# Design review: a minibinder for a bacterial periplasmic heavy metal sensor

The target is a bacterial periplasmic heavy metal sensor, or possibly one domain of it.

Target sequence: MCQAHMTWWGPGWQYGYGTQAGCGPGSEDYWAGGAFGVRRPLRFLAFKLGLDERQVAELAQILNELKTERAQAAVDHRRTVAGFADALAGDTFDQAKADIAAELRLDSARKLRDAVVRALGRIHALLNLEQRSRLAYLIRTGTLIF

Starting design, an 86-residue minibinder: SSPEEDRAALLRHFNRFVDKHADEFVAYVSLFRPGTREEQLAAIKARAASMSREQLADSFLLSLLFFGDDDDVPDETEEIFRRVFQ

The site spans several target helices and the C-terminal loop, Gly142 to Phe146. It combines hydrophobic residues such as Pro41, Phe44, Leu45, Leu63 and Leu138 with basic ones such as Arg40, Arg43, Lys67 and Arg70. Binder helix 3 covers the hydrophobic centre, helix 1 lies along target Ala73 and Ala74, and helix 4 faces target Phe44.

All structures and binding effects described here are computed, not measured. Each trial mutates the parent, meaning the best design so far, and is compared with it.

## The interface rim and the target's C-terminal loop

Trial 1 is p.Met51Leu + p.Asp75Tyr. Binder Met51 rests on target Thr143, and binder Asp75 forms a salt bridge with target Arg40. The variant is predicted to keep roughly the affinity of the parent, which stays. Leucine preserves the packing, while tyrosine finds no steady partner. The salt bridge may be dispensable, or offset by new contacts elsewhere with target Thr143 and Ile145.

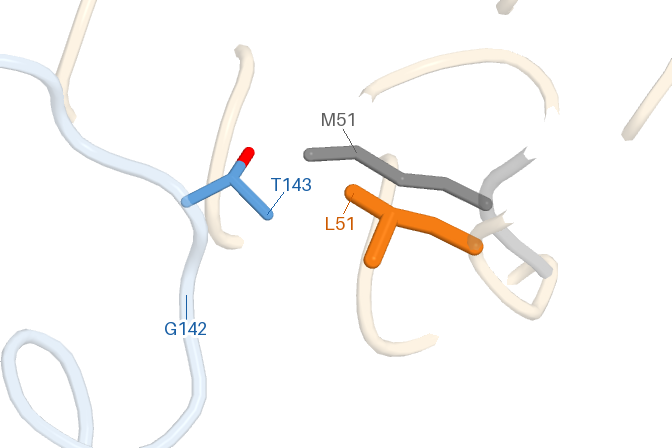
The p.Met51Leu mutation beside target Gly142 and Thr143, with the old side chain gray, the new one orange and target residues blue. These views use one predicted model apiece and draw its polar contacts as dashes; the description keeps to bonds found in a majority of the models.

Trial 2 is p.Gln40Arg + p.Glu78Asp. Binder Gln40 has no steady target contact, whereas binder Glu78 pairs with target Arg40 and Arg43 and touches Phe44. Introducing both is expected to leave binding about intact, and the parent stays. The new arginine also lacks a partner. Aspartate loses target Arg40 but keeps Arg43 and Phe44, so a shorter acid appears adequate.

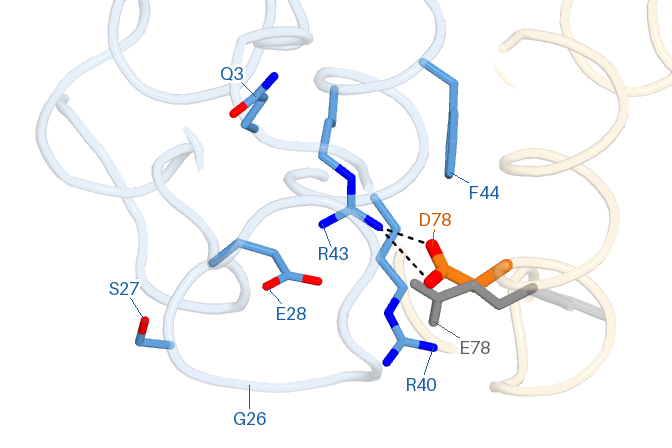
The p.Glu78Asp mutation near target Arg40, Arg43 and Phe44.

Trial 3 is p.Asp58Val + p.Phe67Tyr, both in helix 3. Binder Asp58 pairs with target Lys48 and touches Leu138, while binder Phe67 lies against target Arg70. With this pair, predicted binding gets better, and the variant becomes the parent. Valine gives up the salt bridge and sits against target Leu138 and Gly142. Tyrosine keeps the ring contact and adds hydrogen bonds to target Arg70 and the Ile145 backbone. Either the nonpolar packing or the added hydroxyl could explain the gain.

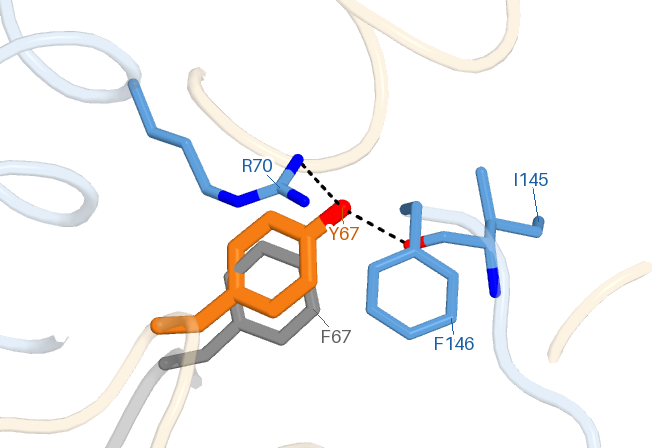
The p.Phe67Tyr mutation with target Arg70, Ile145 and Phe146.

Trial 4 is p.Leu62Ile, at a helix 3 leucine that touches target Leu144. The variant is predicted to lose affinity and is dropped. Isoleucine contacts target Leu138 instead. Its branch next to the backbone may fit this helical position less well, despite an unchanged size.

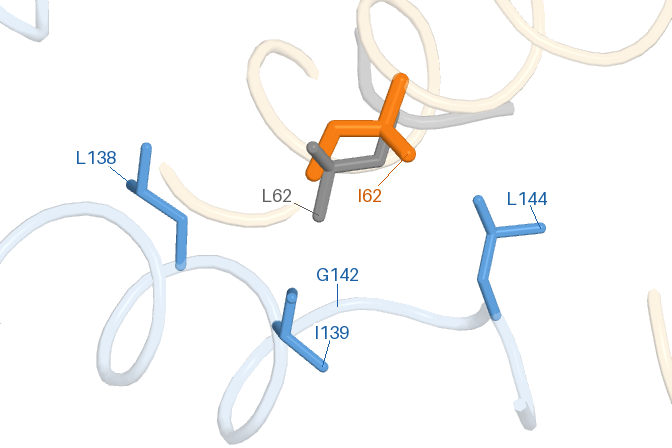
The p.Leu62Ile mutation among target Leu138, Ile139, Gly142 and Leu144.

## The target's Phe44 face and the binder loop beside it

Trial 5 is p.Val73Phe. This loop valine lies on target Arg40 and Pro41, and its backbone hydrogen-bonds to that arginine. Introducing phenylalanine is predicted to raise binding, and the mutation is carried forward. The existing contacts survive and the ring also reaches target Phe44, probably burying more of that aromatic surface.

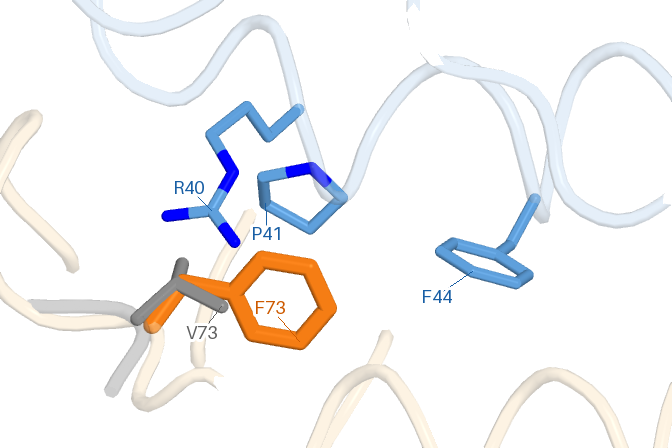
The p.Val73Phe mutation with target Arg40, Pro41 and Phe44.

Trial 6 is p.Arg82His, at a helix 4 arginine resting against target Phe44. Here, modelled binding stays about where it was, and the parent is retained. Histidine touches the same ring, which suggests that this contact does not specifically need arginine.

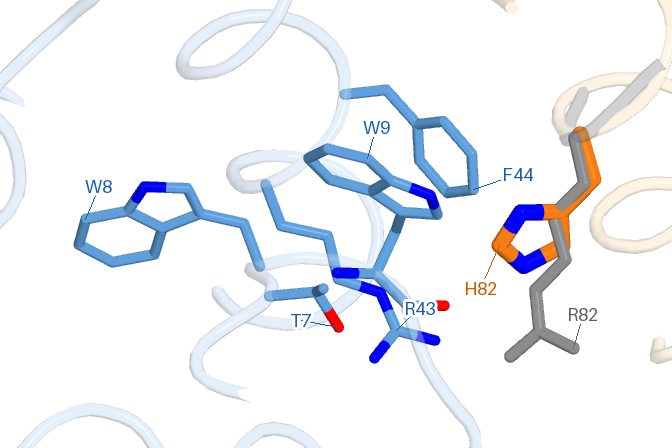
The p.Arg82His mutation near target Arg43 and Phe44.

Trial 7 is p.Gly68Phe, at a loop glycine whose backbone hydrogen-bonds to target Lys67. The variant is predicted to suffer a large loss of affinity and is discarded. Phenylalanine meets target Ile145, the hydrogen bond disappears and the binder shifts on the target. The loop may depend on glycine's small size or its wider range of backbone angles.

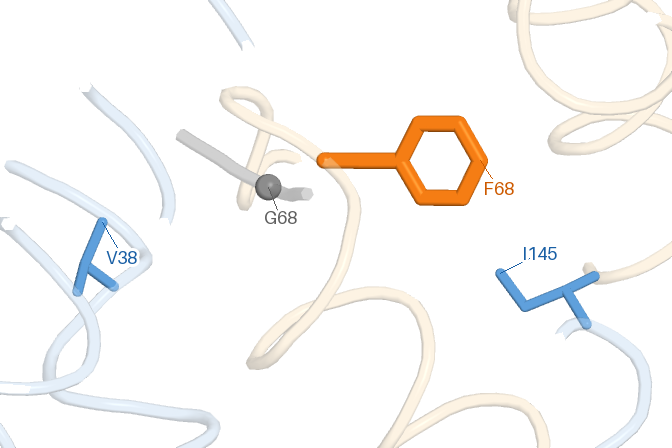
The p.Gly68Phe mutation with target Val38 and Ile145.

Trial 8 is p.Phe81Met, replacing a helix 4 ring that lies against target Phe44. Introducing methionine is expected to lower binding sharply, so the parent stays. The new side chain only grazes that residue. A flexible chain, though hydrophobic, apparently cannot replace the broad contact between aromatic rings.

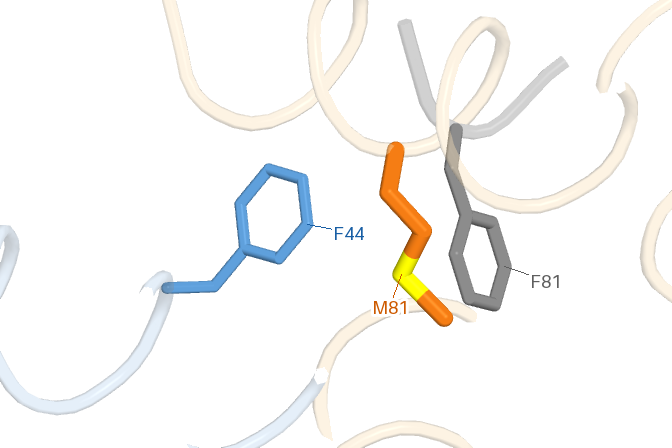
The p.Phe81Met mutation beside target Phe44.

## The target's Leu138 patch and the edges of the site

Trial 9 is p.Leu62Phe. In the current parent, this leucine only brushes target Leu138, Ile139, Gly142 and Thr143. With phenylalanine, computed binding gets better, and the variant becomes the parent. The ring settles against target Leu135, Leu138 and Ile139, probably filling hydrophobic space that neither leucine nor isoleucine spans.

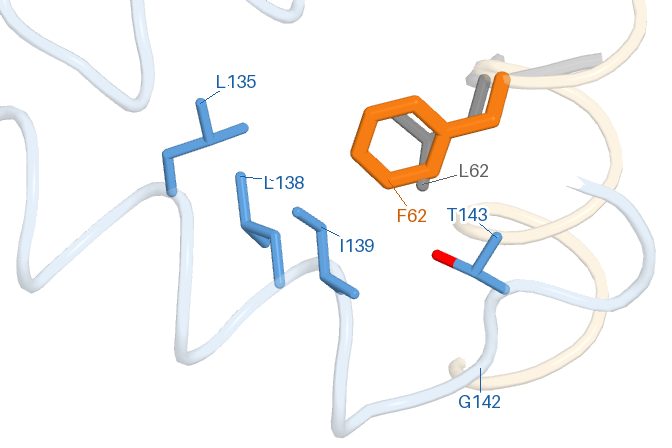
The p.Leu62Phe mutation among target Leu135, Leu138 and Ile139.

Trial 10 is p.Gly68Glu, again at the glycine bonded through its backbone to target Lys67. The variant is predicted to lose affinity and is not kept. Glutamate retains that bond, pairs with target Arg39 and touches Pro41, so the contacts do not explain the loss. As with phenylalanine here, a side chain may strain the loop.

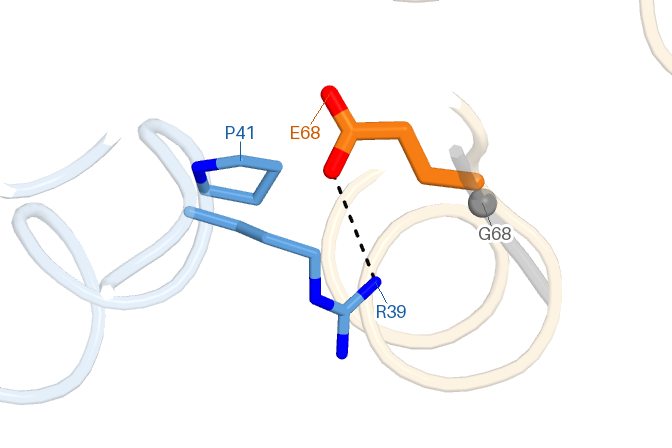
The p.Gly68Glu mutation with target Arg39 and Pro41.

Trial 11 is p.Leu31Gly + p.Arg82Ala. Binder Leu31 touches target Ala109, and binder Arg82 lies on target Phe44, near the like charge of Arg43. Introducing both is predicted to lower binding, and the parent stays. Glycine makes no steady contact, alanine scarcely reaches target Phe44, and binder Ser30 loses its hydrogen bond to target Arg105. Lost packing at either position, or glycine loosening helix 1, could outweigh any relief of repulsion.

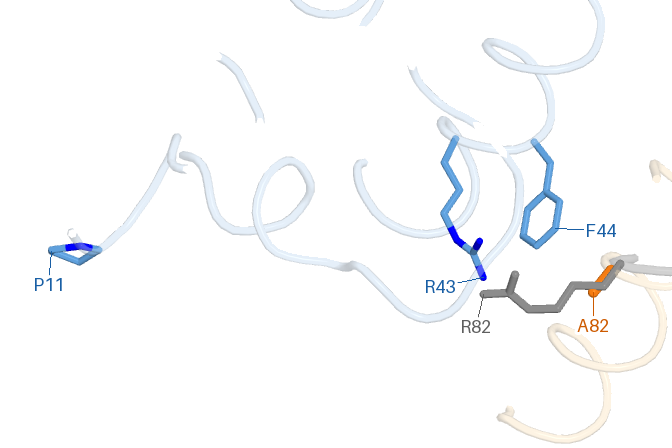
The p.Arg82Ala mutation near target Arg43 and Phe44.

Trial 12 is p.Phe25Trp, at a helix 1 ring touching target Ile145. When it comes to this exchange, predicted binding hardly moves, and the parent is unchanged. Tryptophan contacts target Leu144 instead, seemingly trading one hydrophobic contact for a comparable one.

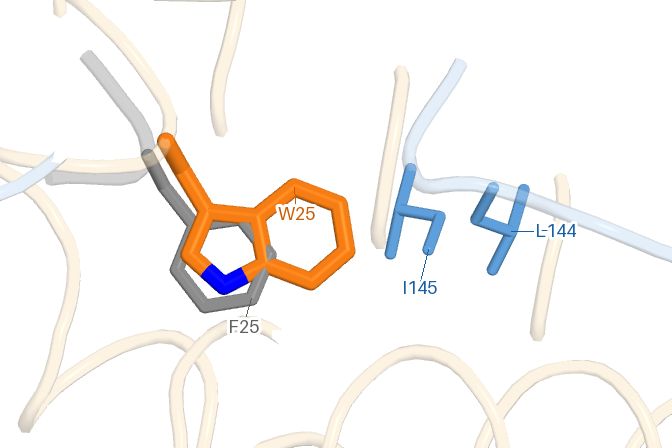
The p.Phe25Trp mutation beside target Leu144 and Ile145.

## The target's basic patch and hydrophobic centre

Trial 13 is p.Glu78Lys, at the acid that bridges target Arg40 and Arg43 and touches Phe44. The variant is predicted to lose a great deal of affinity and is dropped. It cannot be placed reliably on the target, so its contacts are unknown. Since aspartate is tolerated here, repulsion between lysine and the arginines is the likely cause.

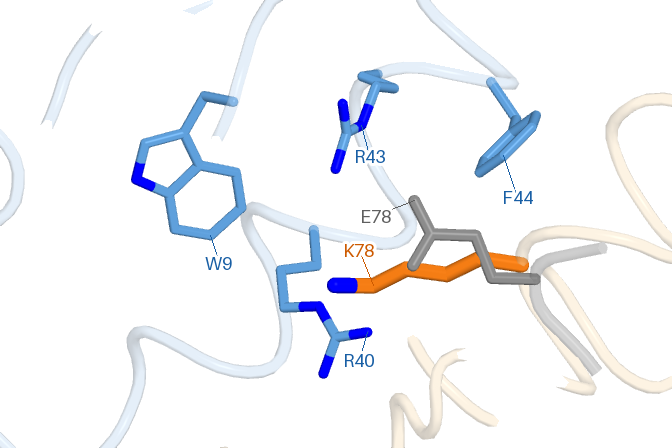
The p.Glu78Lys mutation laid onto the parent's pose, near target Arg40, Arg43 and Phe44.

Trial 14 is p.Leu65Val + p.Phe85Met. Binder Leu65 nestles among target Pro41, Leu42, Leu45 and Leu63, while binder Phe85 lies on target Phe44 and Lys48. Introducing the pair is expected to lower binding greatly, and neither mutation is kept. Valine no longer reaches target Leu45, methionine keeps the ring's partners, and binder Glu78 loses its salt bridge to target Arg43. Looser packing is plausible, but either mutation could be responsible.

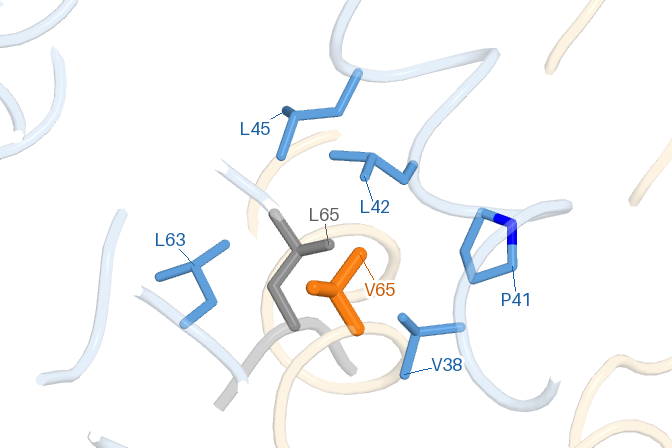
The p.Leu65Val mutation among target Pro41, Leu42, Leu45 and Leu63.

Trial 15 is p.Phe62Met + p.Phe66Asp. Binder Phe62 covers target Leu135, Leu138 and Ile139, and binder Phe66 meets target Leu63, Leu66, Arg70 and Phe146. For this pair, modelled binding gets far worse, so the parent stays. Methionine retains only target Leu138, and aspartate only target Arg70, now with a salt bridge. That bridge probably cannot repay the hydrophobic packing lost across both positions.

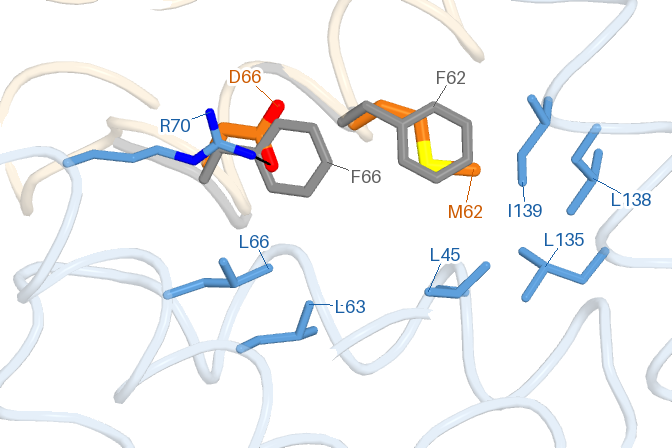
The p.Phe62Met + p.Phe66Asp mutations with target Leu63, Leu66, Arg70, Leu135, Leu138 and Ile139.

Trial 16 is p.Leu31Ile + p.Leu61Lys. Binder Leu31 touches target Ala109, and binder Leu61 sits against target Pro41, Phe44 and Leu45. The variant is predicted to lose affinity heavily and is set aside. No dependable bound arrangement emerges. Burying lysine's charge among nonpolar residues is the likelier cause, although isoleucine may contribute.

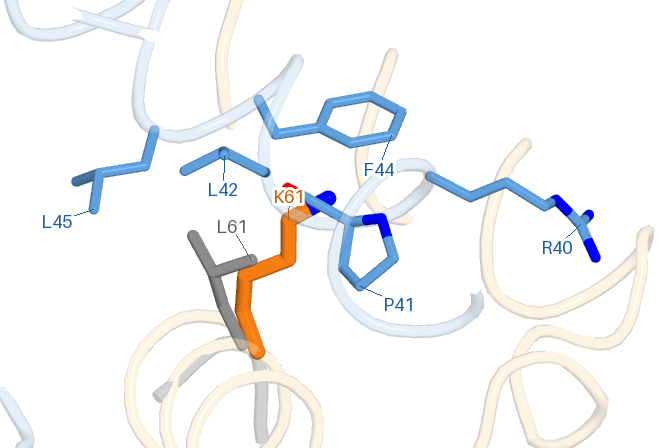
The p.Leu61Lys mutation laid onto the parent's pose, near target Pro41, Phe44 and Leu45.

Trial 17 is p.Arg47Ile + p.Leu65Lys. Binder Arg47, in helix 2, leans on target Leu144, while binder Leu65 contacts target Pro41, Leu42, Leu45 and Leu63. Introducing both is predicted to lower binding steeply, and the parent is retained. The binder's placement becomes uncertain. Lysine would carry a charge into a hydrophobic pocket, a plausible penalty that cannot be separated from the effect of isoleucine.

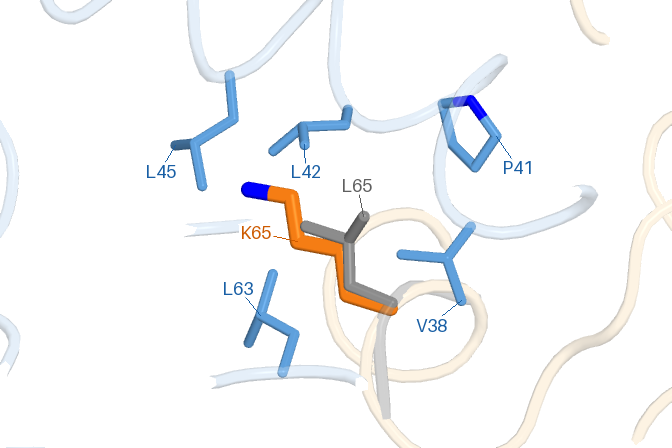
The p.Leu65Lys mutation laid onto the parent's pose, among target Pro41, Leu42, Leu45 and Leu63.

## Binder helix 1 at target Arg105

Trial 18 is p.Ser30Gln, at a serine that hydrogen-bonds to target Arg105. With glutamine, predicted binding gets worse, and the parent stays. That bond survives, but binder Asp23 loses its salt bridge to target Arg78, binder Glu24 leaves target Ala74, and binder Tyr67 loses its hydrogen bond to target Arg70, which now bonds to the backbone of binder Phe66. The longer side chain may nudge helix 1 and disturb its neighbours.

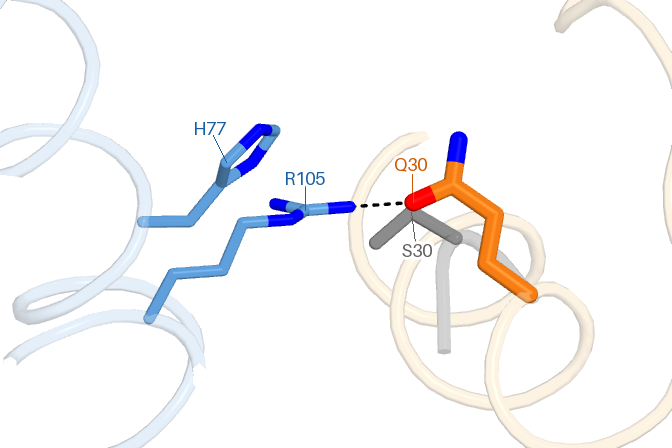
The p.Ser30Gln mutation with target His77 and Arg105.

## The whole interface

The best design carries p.Asp58Val + p.Leu62Phe + p.Phe67Tyr + p.Val73Phe. It is predicted to bind far better than the starting design, with a confidently modelled interface.

Final sequence: SSPEEDRAALLRHFNRFVDKHADEFVAYVSLFRPGTREEQLAAIKARAASMSREQLAVSFLFSLLFYGDDDDFPDETEEIFRRVFQ

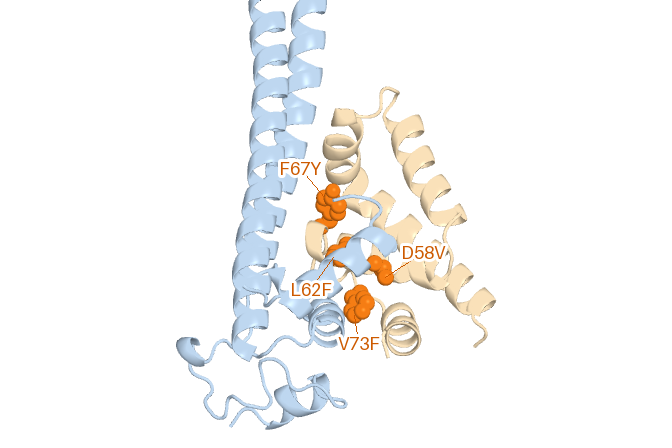
The final complex, with the target pale blue, the binder pale orange and side chains that differ from the start as orange spheres.

The predictions favor a bulky hydrophobic face on binder helix 3: leucines at 61 and 65 against target Pro41 and Leu45, and phenylalanines at 62 and 66 against the target's Leu138 and Leu63 patches, respectively. Of these positions, only 62 is tested alone. Binder Val58 and Tyr67 are favored as a pair. Target Phe44 is best served by aromatic rings at binder positions 73 and 81, and possibly 85.

Around that core, the predictions favor an acid at binder position 78 facing the target's arginines, glycine at 68 and a small hydrogen-bonding serine at 30. Binder positions 25, 40, 51, 75 and 82 tolerate at least some change. The predictions argue against charges or smaller side chains in the hydrophobic centre, a positive charge at binder position 78, and replacing the loop glycine, even when the replacement adds contacts.